Q: The target is a DUF309 domain-containing protein from Deinococcus: MNGPDHWTDRDAQAFARGAALFARGEWWEAHEAWEEPWQRAAGPDRAFLQALILLAAALHKRWHHGSLTHRNYHKAARYLDTLPPAYGGVDLARLRAEVWEALGDPARRPTLRPAPPATPIAPVPPGP

The starting nanobody, numbered sequentially, is: EVQLVESGGGLVQAGGSLRLSCVASGIDVSLYILAWYRQPPGNERDWVATIVANLKLYADSVKGRFTVSRDNAKNTLYLQMNSLEPEDTATYYCWDFDSKIWGQGTLVTVSS

Modelled complex:
């Protein structure tokens, strides 16, 4: 299972549900949705989903529990370090930066952005 | 109030193509996760396709034949269906993951 093209219909739906919840700031629910495919994931897919779960948990703890340690963000970064900067059609470098910004600014709403095309060099395209 | 209105269904021969539209109001398709589902006669609704930002996700049964897309200016989600098979016969629904609102559906019948 390497990225969304190889996921079962159930796992693809859970991933999409988590992405929708995450973009709206419903981070606890996003983390729960992503745990479903995570339980079945192995290898890089498991690290990818683990990072997403931890990023959502970091935002939830920051803004709903007042945590300032960002422990789950730093844990997520360790999983992201094992992955290429774009994985599963997602720009992970952009996601990592956007979540860090959102930990410091409650008005920021990070979202999963498409990986840039196979043309290298550009670090992250601007959002629409 | 969130409203989703599907259109574009009809009768088509196997091997043919159709494009379905889902016009949304009350939400912005560029910011929300919308999906296509289908309900074959006498069966449960099955997921077909979703677009997440620019990520396109498809059910195994439609990969390579269907394409989901959106037009943000028209606030519309599309499903391009190619190489249709009789098993694709269903009422097709648009669904919003956030509001949990369904459209009314549009019937697609694929004749052998």
């Amino acid at each position: 299972m390497n990225g969304p093209d190889h996921w079962t219909d159930r796992d693809a739906q859970a991933f999409a549900r988590g992405a929708a919840l995450f973009a709206r700031g419903e981070w606890w629910e996003a983390h729960e949705a992503w745990e479903e495919p995570w339980q079945r994931a192995a290898g890089p897919d498991r690290a990818f989903l683990q990072a997403l779960i931890l990023l959502a948990a970091a935002l939830h703890k920051r803004w709903h529990h007042g945590s300032l340690t960002h422990r789950n963000y730093h844990k997520a970064a360790r999983y992201l370090d094992t992955l290429p900067p774009a994985y599963g059609g997602v720009d992970l470098a952009r996601l990592r930066a956007e979540v860090w910004e959102a930990l410091g600014d409650p008005a920021r709403r990070p979202t999963l952005r498409p990986a840039p095309p196979a043309t290298p060099i550009a670090p992250v395209p601007p959002g629409p | 109030e969130v409203q989703l209105v599907e259109s574009g269904g009809g009768l088509v021969q196997a091997g043919g193509s159709l494009r379905l539209s889902c016009v949304a109001s009350g939400i912005d398709v560029s910011l929300y996760i919308l999906a296509w589902y289908r309900q074959p006669p006498g069966n449960e609704r099955d997921w077909v396709a979703t677009i997440v930002a620019n990520l396109k996700l498809y059910a195994d049964s439609v990969k390579g034949r269907f394409t989901v897309s959106r037009d943000n200016a028209k606030n519309t989600l599309y499903l391009q269906m190619n190489s249709l098979e009789p098993e694709d016969t269903a009422t097709y629904y648009c669904w919003d993951f956030d509001s949990k609102i369904w459209g009314q559906g549009t019937l697609v019948t694929v004749s052998s």

Everything said here about structures and binding is computed rather than measured.

In the first round, what comes of Y to F at position 32 and N to E at position 54?

A: The variant underperforms the start in silico. In CDR1, position 32 only grazes target R24 with either ring. In CDR2, E54 keeps the contact with target P114 and adds a salt bridge to R113, while neighboring contacts shift. These contacts don't explain the drop.

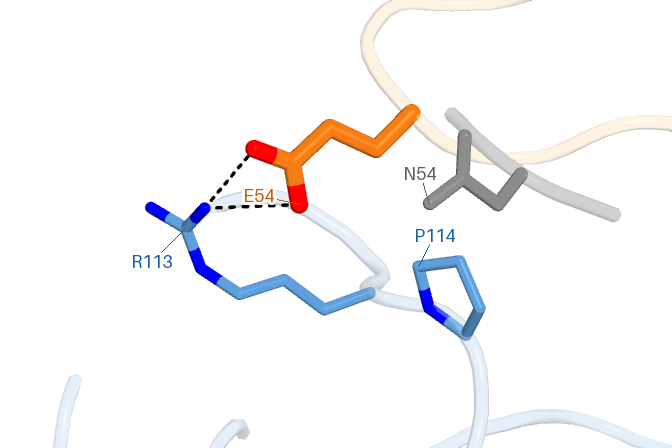
N to E at position 54 near R113 and P114, with the old side chain gray, the new orange and target residues blue. Dashes in these pictures mark polar contacts in a single prediction; the discussion ignores those that don't recur across predictions.

Q: What about D to I at position 28, N to D at 54, L to S at 55 and S to N at 99?

A: Predicted affinity is far lower, and no reliable complex emerges. Positions 28 and 99 have no stable contacts to lose, but N54 rests on target P114 and L55 on F15. A small, polar serine may cover that aromatic ring poorly.

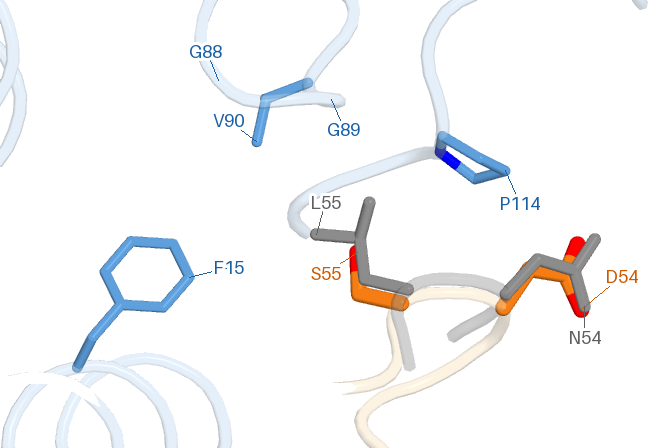
Changes L55S and N54D, overlaid on the earlier pose near target F15 and P114.

Q: And L to D at position 31 with L to S at 55?

A: This ranks far lower too, with its placement uncertain. Binder L31 makes no lasting contact, so suspicion falls again on losing leucine against target F15, though the aspartate could also disturb CDR1.

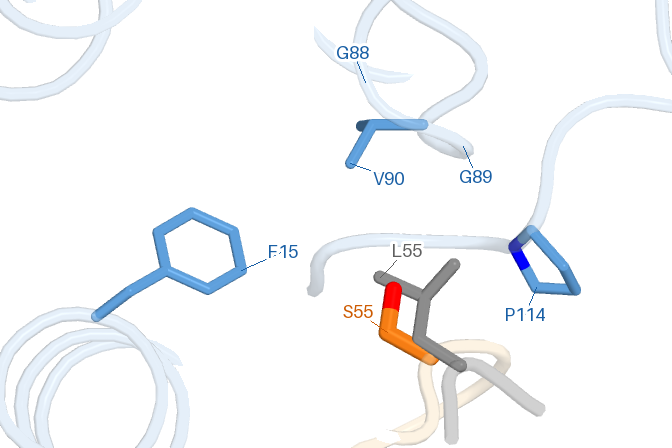
Change L55S, overlaid on the earlier pose near target F15 and V90.

Q: Next come Y to D at position 32, T to R at 50, L to N at 55 and Y to H at 58.

A: They greatly underperform in silico, leaving no dependable pose. Binder Y32, T50 and Y58 only brush the target. Another polar residue replaces leucine against target F15, and a long arginine may crowd A16.

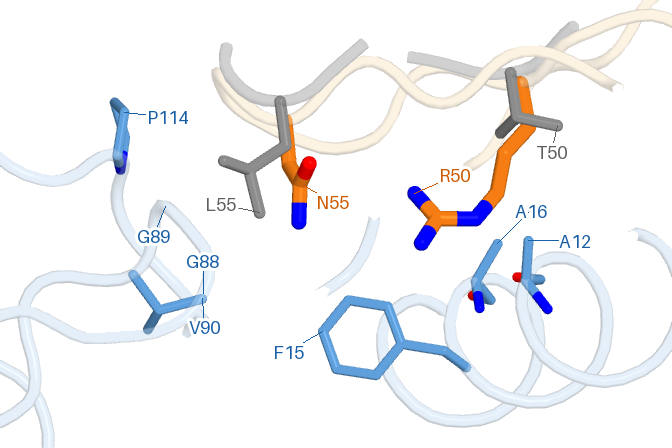
Changes L55N and T50R, overlaid on the earlier pose near target F15 and A16.

Q: How about L to D at position 31, N to Y at 54, L to W at 57 and A to I at 59?

A: The design ranks far lower and cannot be placed reliably. Larger side chains replace N54 at target P114, L57 at P4 and A59 near D9, so crowding is plausible.

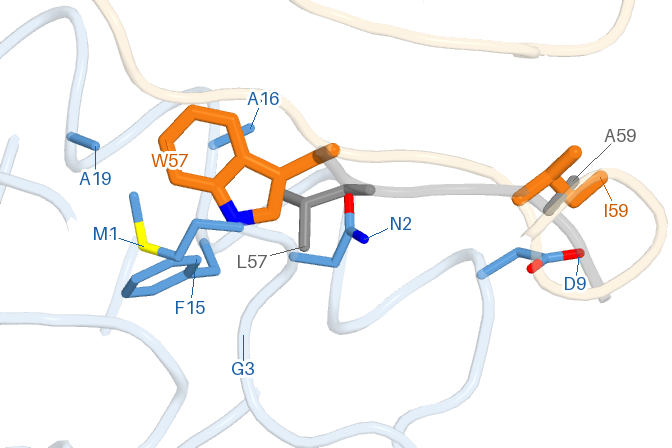
Changes L57W and A59I, with target G3, D9 and F15.

Q: What follows from L to M at position 55 and Y to K at 58?

A: Predicted affinity is far higher, making this the best design so far. Where L55 lies against target F15, M55 also reaches P4, W7, F48 and G88, and binder L57 gains W7. Flexible, nonpolar methionine appears to suit this aromatic pocket. Position 58 still only skims target D9, so methionine is the likelier cause, though it isn't tested alone.

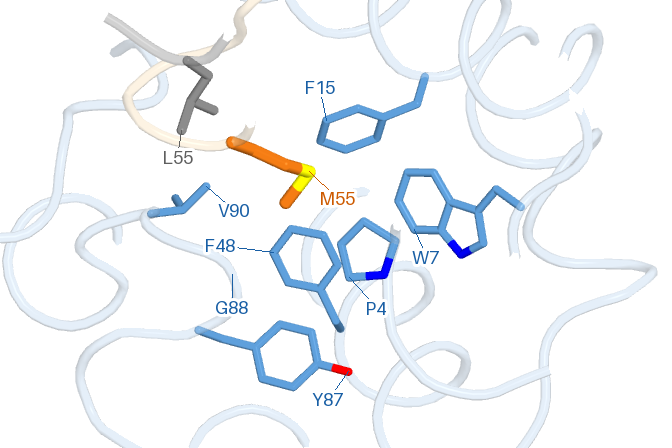
Change L55M among target P4, W7, F15, F48 and G88.

Q: Building on that, what about I to M at position 33, N to S at 54, M to V at 55 and D to N at 98?

A: That ranks far lower, without a trustworthy pose. Valine probably lacks the reach to fill methionine's pocket, and asparagine cannot keep D98's salt bridge to target R24. Binder I33's packing on A16, A19 and A20 and N54's hold on G89 and P114 are also at stake.

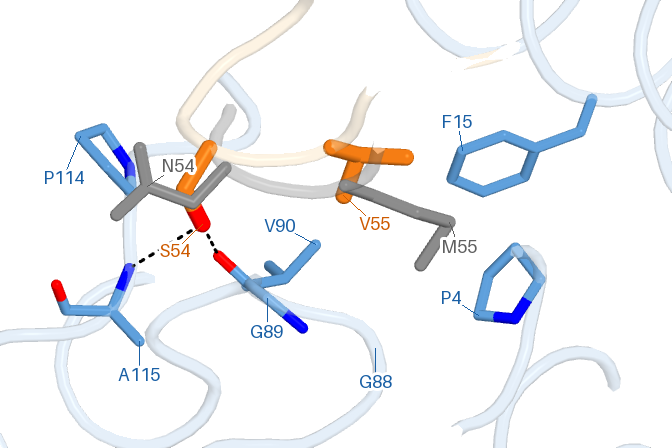
Changes M55V and N54S near target F15, G89 and P114.

Q: And S to E at position 30 with F to Y at 97?

A: The pair outperforms in silico and becomes the best design so far. In CDR3, Y97 keeps phenylalanine's contacts with target A16 and R17 and extends to A20, perhaps covering the helix more fully. E30 lightly touches target P114, where serine has no stable contact. Either change could be responsible.

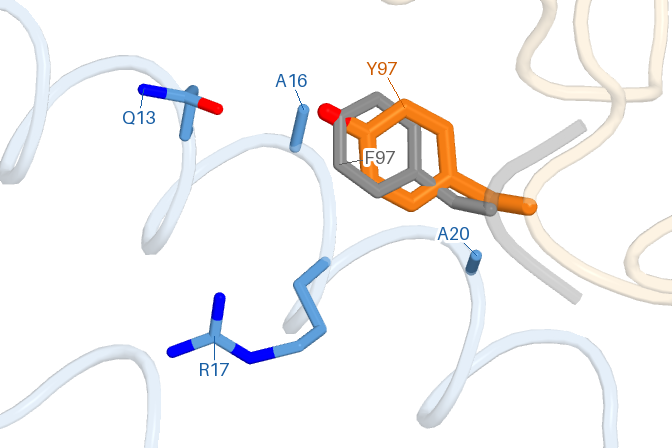
Change F97Y beside target A16, R17 and A20.

Q: What happens with N to G at position 54 and L to I at 57?

A: Predicted affinity is far lower. N54 forms backbone hydrogen bonds with target M1 and G89, bonds to A115's backbone and leans on P114; glycine keeps only a faint touch on P114, perhaps because the loop loosens. I57 retains target A12 but trades W7 for F15.

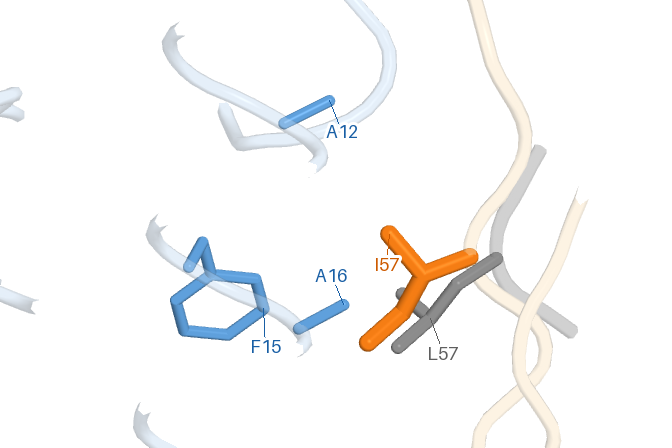
Change L57I near target A12 and F15, with the old binder overlaid on the new pose.

Q: Then L to W at position 31, N to M at 54, K to R at 58 and Y to W at 97?

A: The variant ranks far lower. W31 gains target R24, but M54 loses asparagine's hydrogen bonds, keeping only P114. R58 drops lysine's hydrogen bond to target N2, and W97 holds R17 while losing A16 and A20. The extra bulk seems to fit less well.

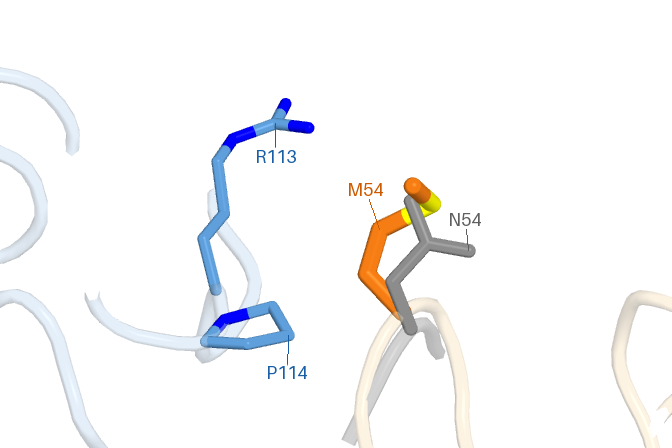
Change N54M near target R113 and P114, with the old binder overlaid on the new pose.

Q: How do N to I at position 54 and K to T at 56 fare?

A: They underperform heavily in silico, and the pose is unresolved. Both original residues pair backbones with the target, N54 with M1 and G89, K56 with M1 and G3. Side chains that branch close to the backbone might distort this turn.

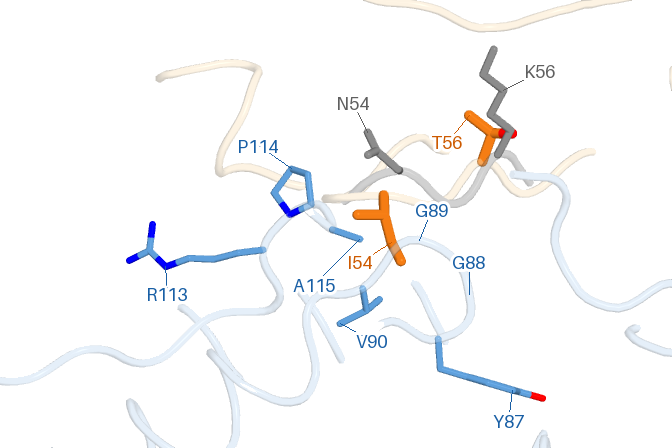
Changes N54I and K56T, overlaid on the earlier pose near target G89 and P114.

Q: What of V to G at position 52, L to A at 57, K to L at 58 and D to F at 98?

A: Predicted affinity is much lower, with no credible complex. The smaller residues probably leave gaps where V52 covers target F15 and A16 and L57 covers W7 and A12. The other changes remove polar partners for target N2 and R24.

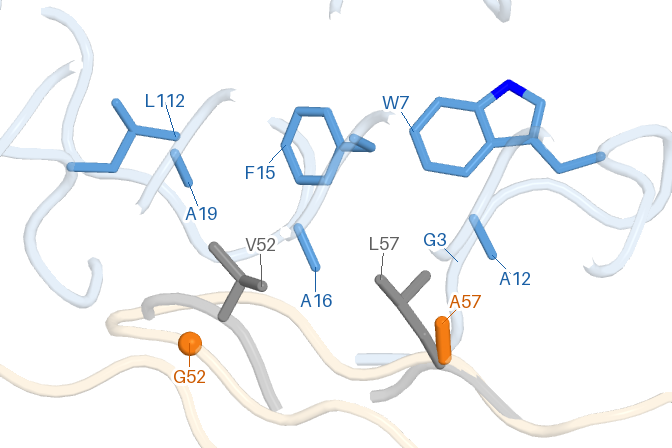
Changes L57A and V52G, overlaid on the earlier pose near target W7, A12, F15 and A16.

Q: Consider L to W at position 31, A to W at 53, N to M at 54 and K to S at 56.

A: This ranks far lower, and its position is uncertain. Binder A53 nestles against target V90, R113 and P114, where tryptophan may not fit. The backbone pairing at positions 54 and 56 could suffer too.

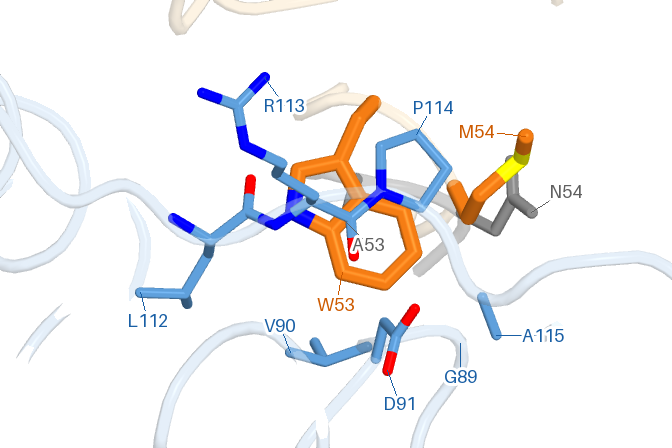
Changes A53W and N54M, overlaid on the earlier pose near target V90, R113 and P114.

Q: And L to F at position 31 with M back to L at 55?

A: Predicted affinity is lower. Position 31 stays marginal, near target R113. Leucine keeps target F15 and G88 and picks up P4, but loses G3, W7 and F48, which supports the idea that methionine's reach matters.

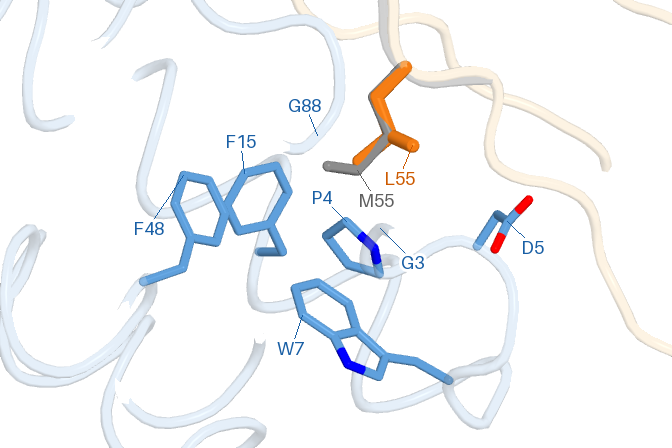
Change M55L among target W7, F15, F48 and G88.

Q: What about L to W at position 31 and A to W at 59?

A: The design falls far lower in the ranking and has no settled pose. L31 only grazes target T111 and R113, and A59 grazes D9. Those slight contacts explain little, though a large ring may clash.

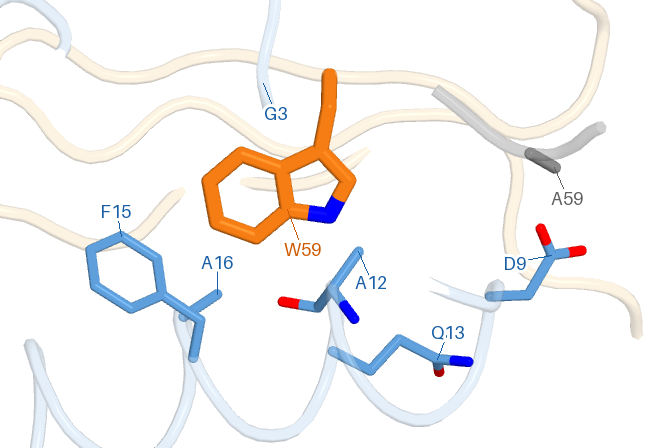
Change A59W, overlaid on the earlier pose near target D9 and A12.

Q: How does I to Y at position 33 do with Y to R at 97?

A: It greatly underperforms in silico, with no convincing placement. Tyrosine may be too large for I33's spot against target A19 and A20, while arginine swaps a packing ring for a positive charge beside target R17.

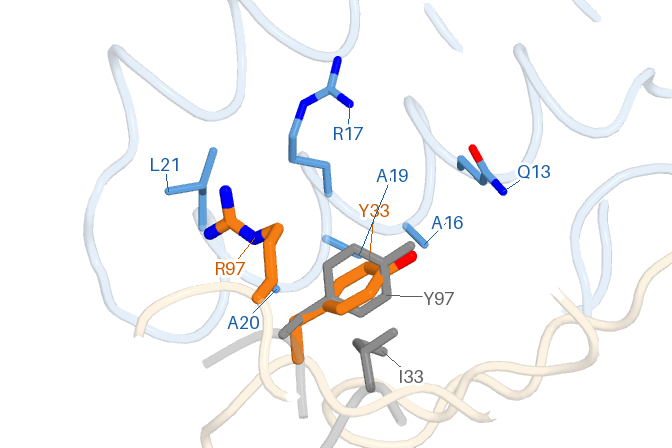
Changes Y97R and I33Y near target R17, A19 and A20.

Q: And A to Q at position 53, N to M at 54, M to Q at 55 and K to I at 56?

A: Predicted affinity is far lower, and the complex is unresolved. This rewrites the CDR2 tip, putting polar glutamines where A53 meets target V90 and P114 and where M55 meets the aromatic pocket, both probably poor matches.

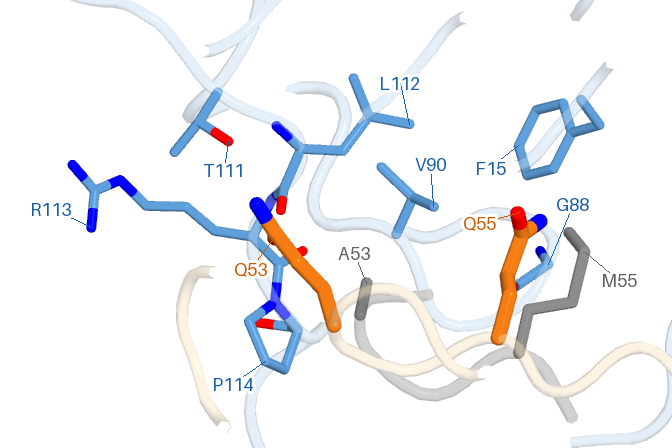
Changes M55Q and A53Q, overlaid on the earlier pose near target F15, V90 and P114.

Q: What comes of Y to N at position 32, I to V at 33, K to L at 56 and D to Q at 98?

A: The variant ranks higher and becomes the best design so far. V33 adds target A16 to A19 and A20. L56 preserves the backbone bonds to M1 and G3 and now packs against M1. Q98 gives up the salt bridge but keeps its packing and backbone hydrogen bond with R24, and gains A20. Position 32 stays out of steady contact. Better packing may explain the gain, but no single change can be credited.

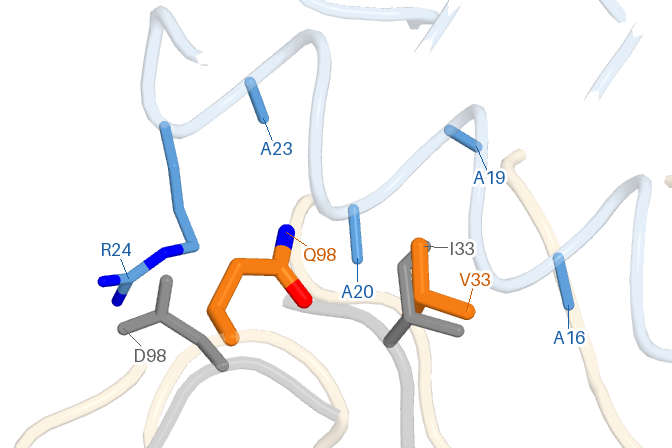
Changes I33V and D98Q beside target A16, A19, A20 and R24.

Q: Which design is best overall?

A: That one, which combines the changes from rounds 6, 8 and 18. It ranks far higher than the start, and its interface is predicted with confidence: EVQLVESGGGLVQAGGSLRLSCVASGIDVELNVLAWYRQPPGNERDWVATIVANMLLKADSVKGRFTVSRDNAKNTLYLQMNSLEPEDTATYYCWDYQSKIWGQGTLVTVSS

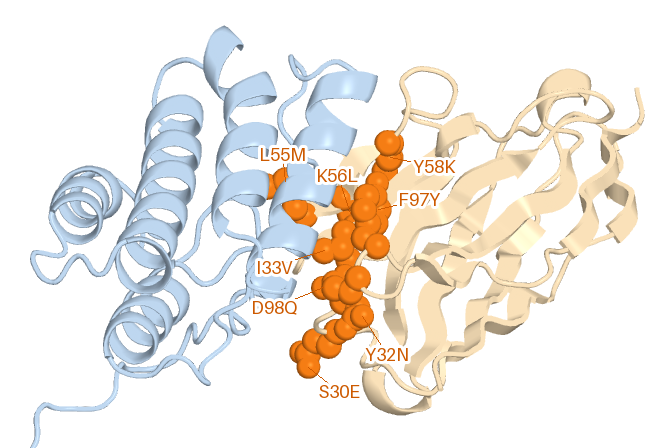
The whole final complex, with the target pale blue, the binder pale orange and side chains that differ from the start as orange spheres.

Q: What does this target want from a binder?

A: The predictions favor a long, flexible, nonpolar side chain at binder position 55, with methionine reaching target W7, F15 and F48. Around it they favor small A53 against V90 and P114, N54 and L56 pairing backbones with the target's loops, and hydrophobic V52 and L57.

Along the target helix, they favor compact V33 and aromatic Y97 over A16 and A20, with framework W47 against D9, A12 and Q13. Glutamine serves at position 98, so a salt bridge to R24 appears dispensable.

They disfavor short or polar residues at 55, replacing N54, shrinking 52 and 57, and large rings at 33, 53 or 59. Since every round combines changes, each of these preferences remains an inference.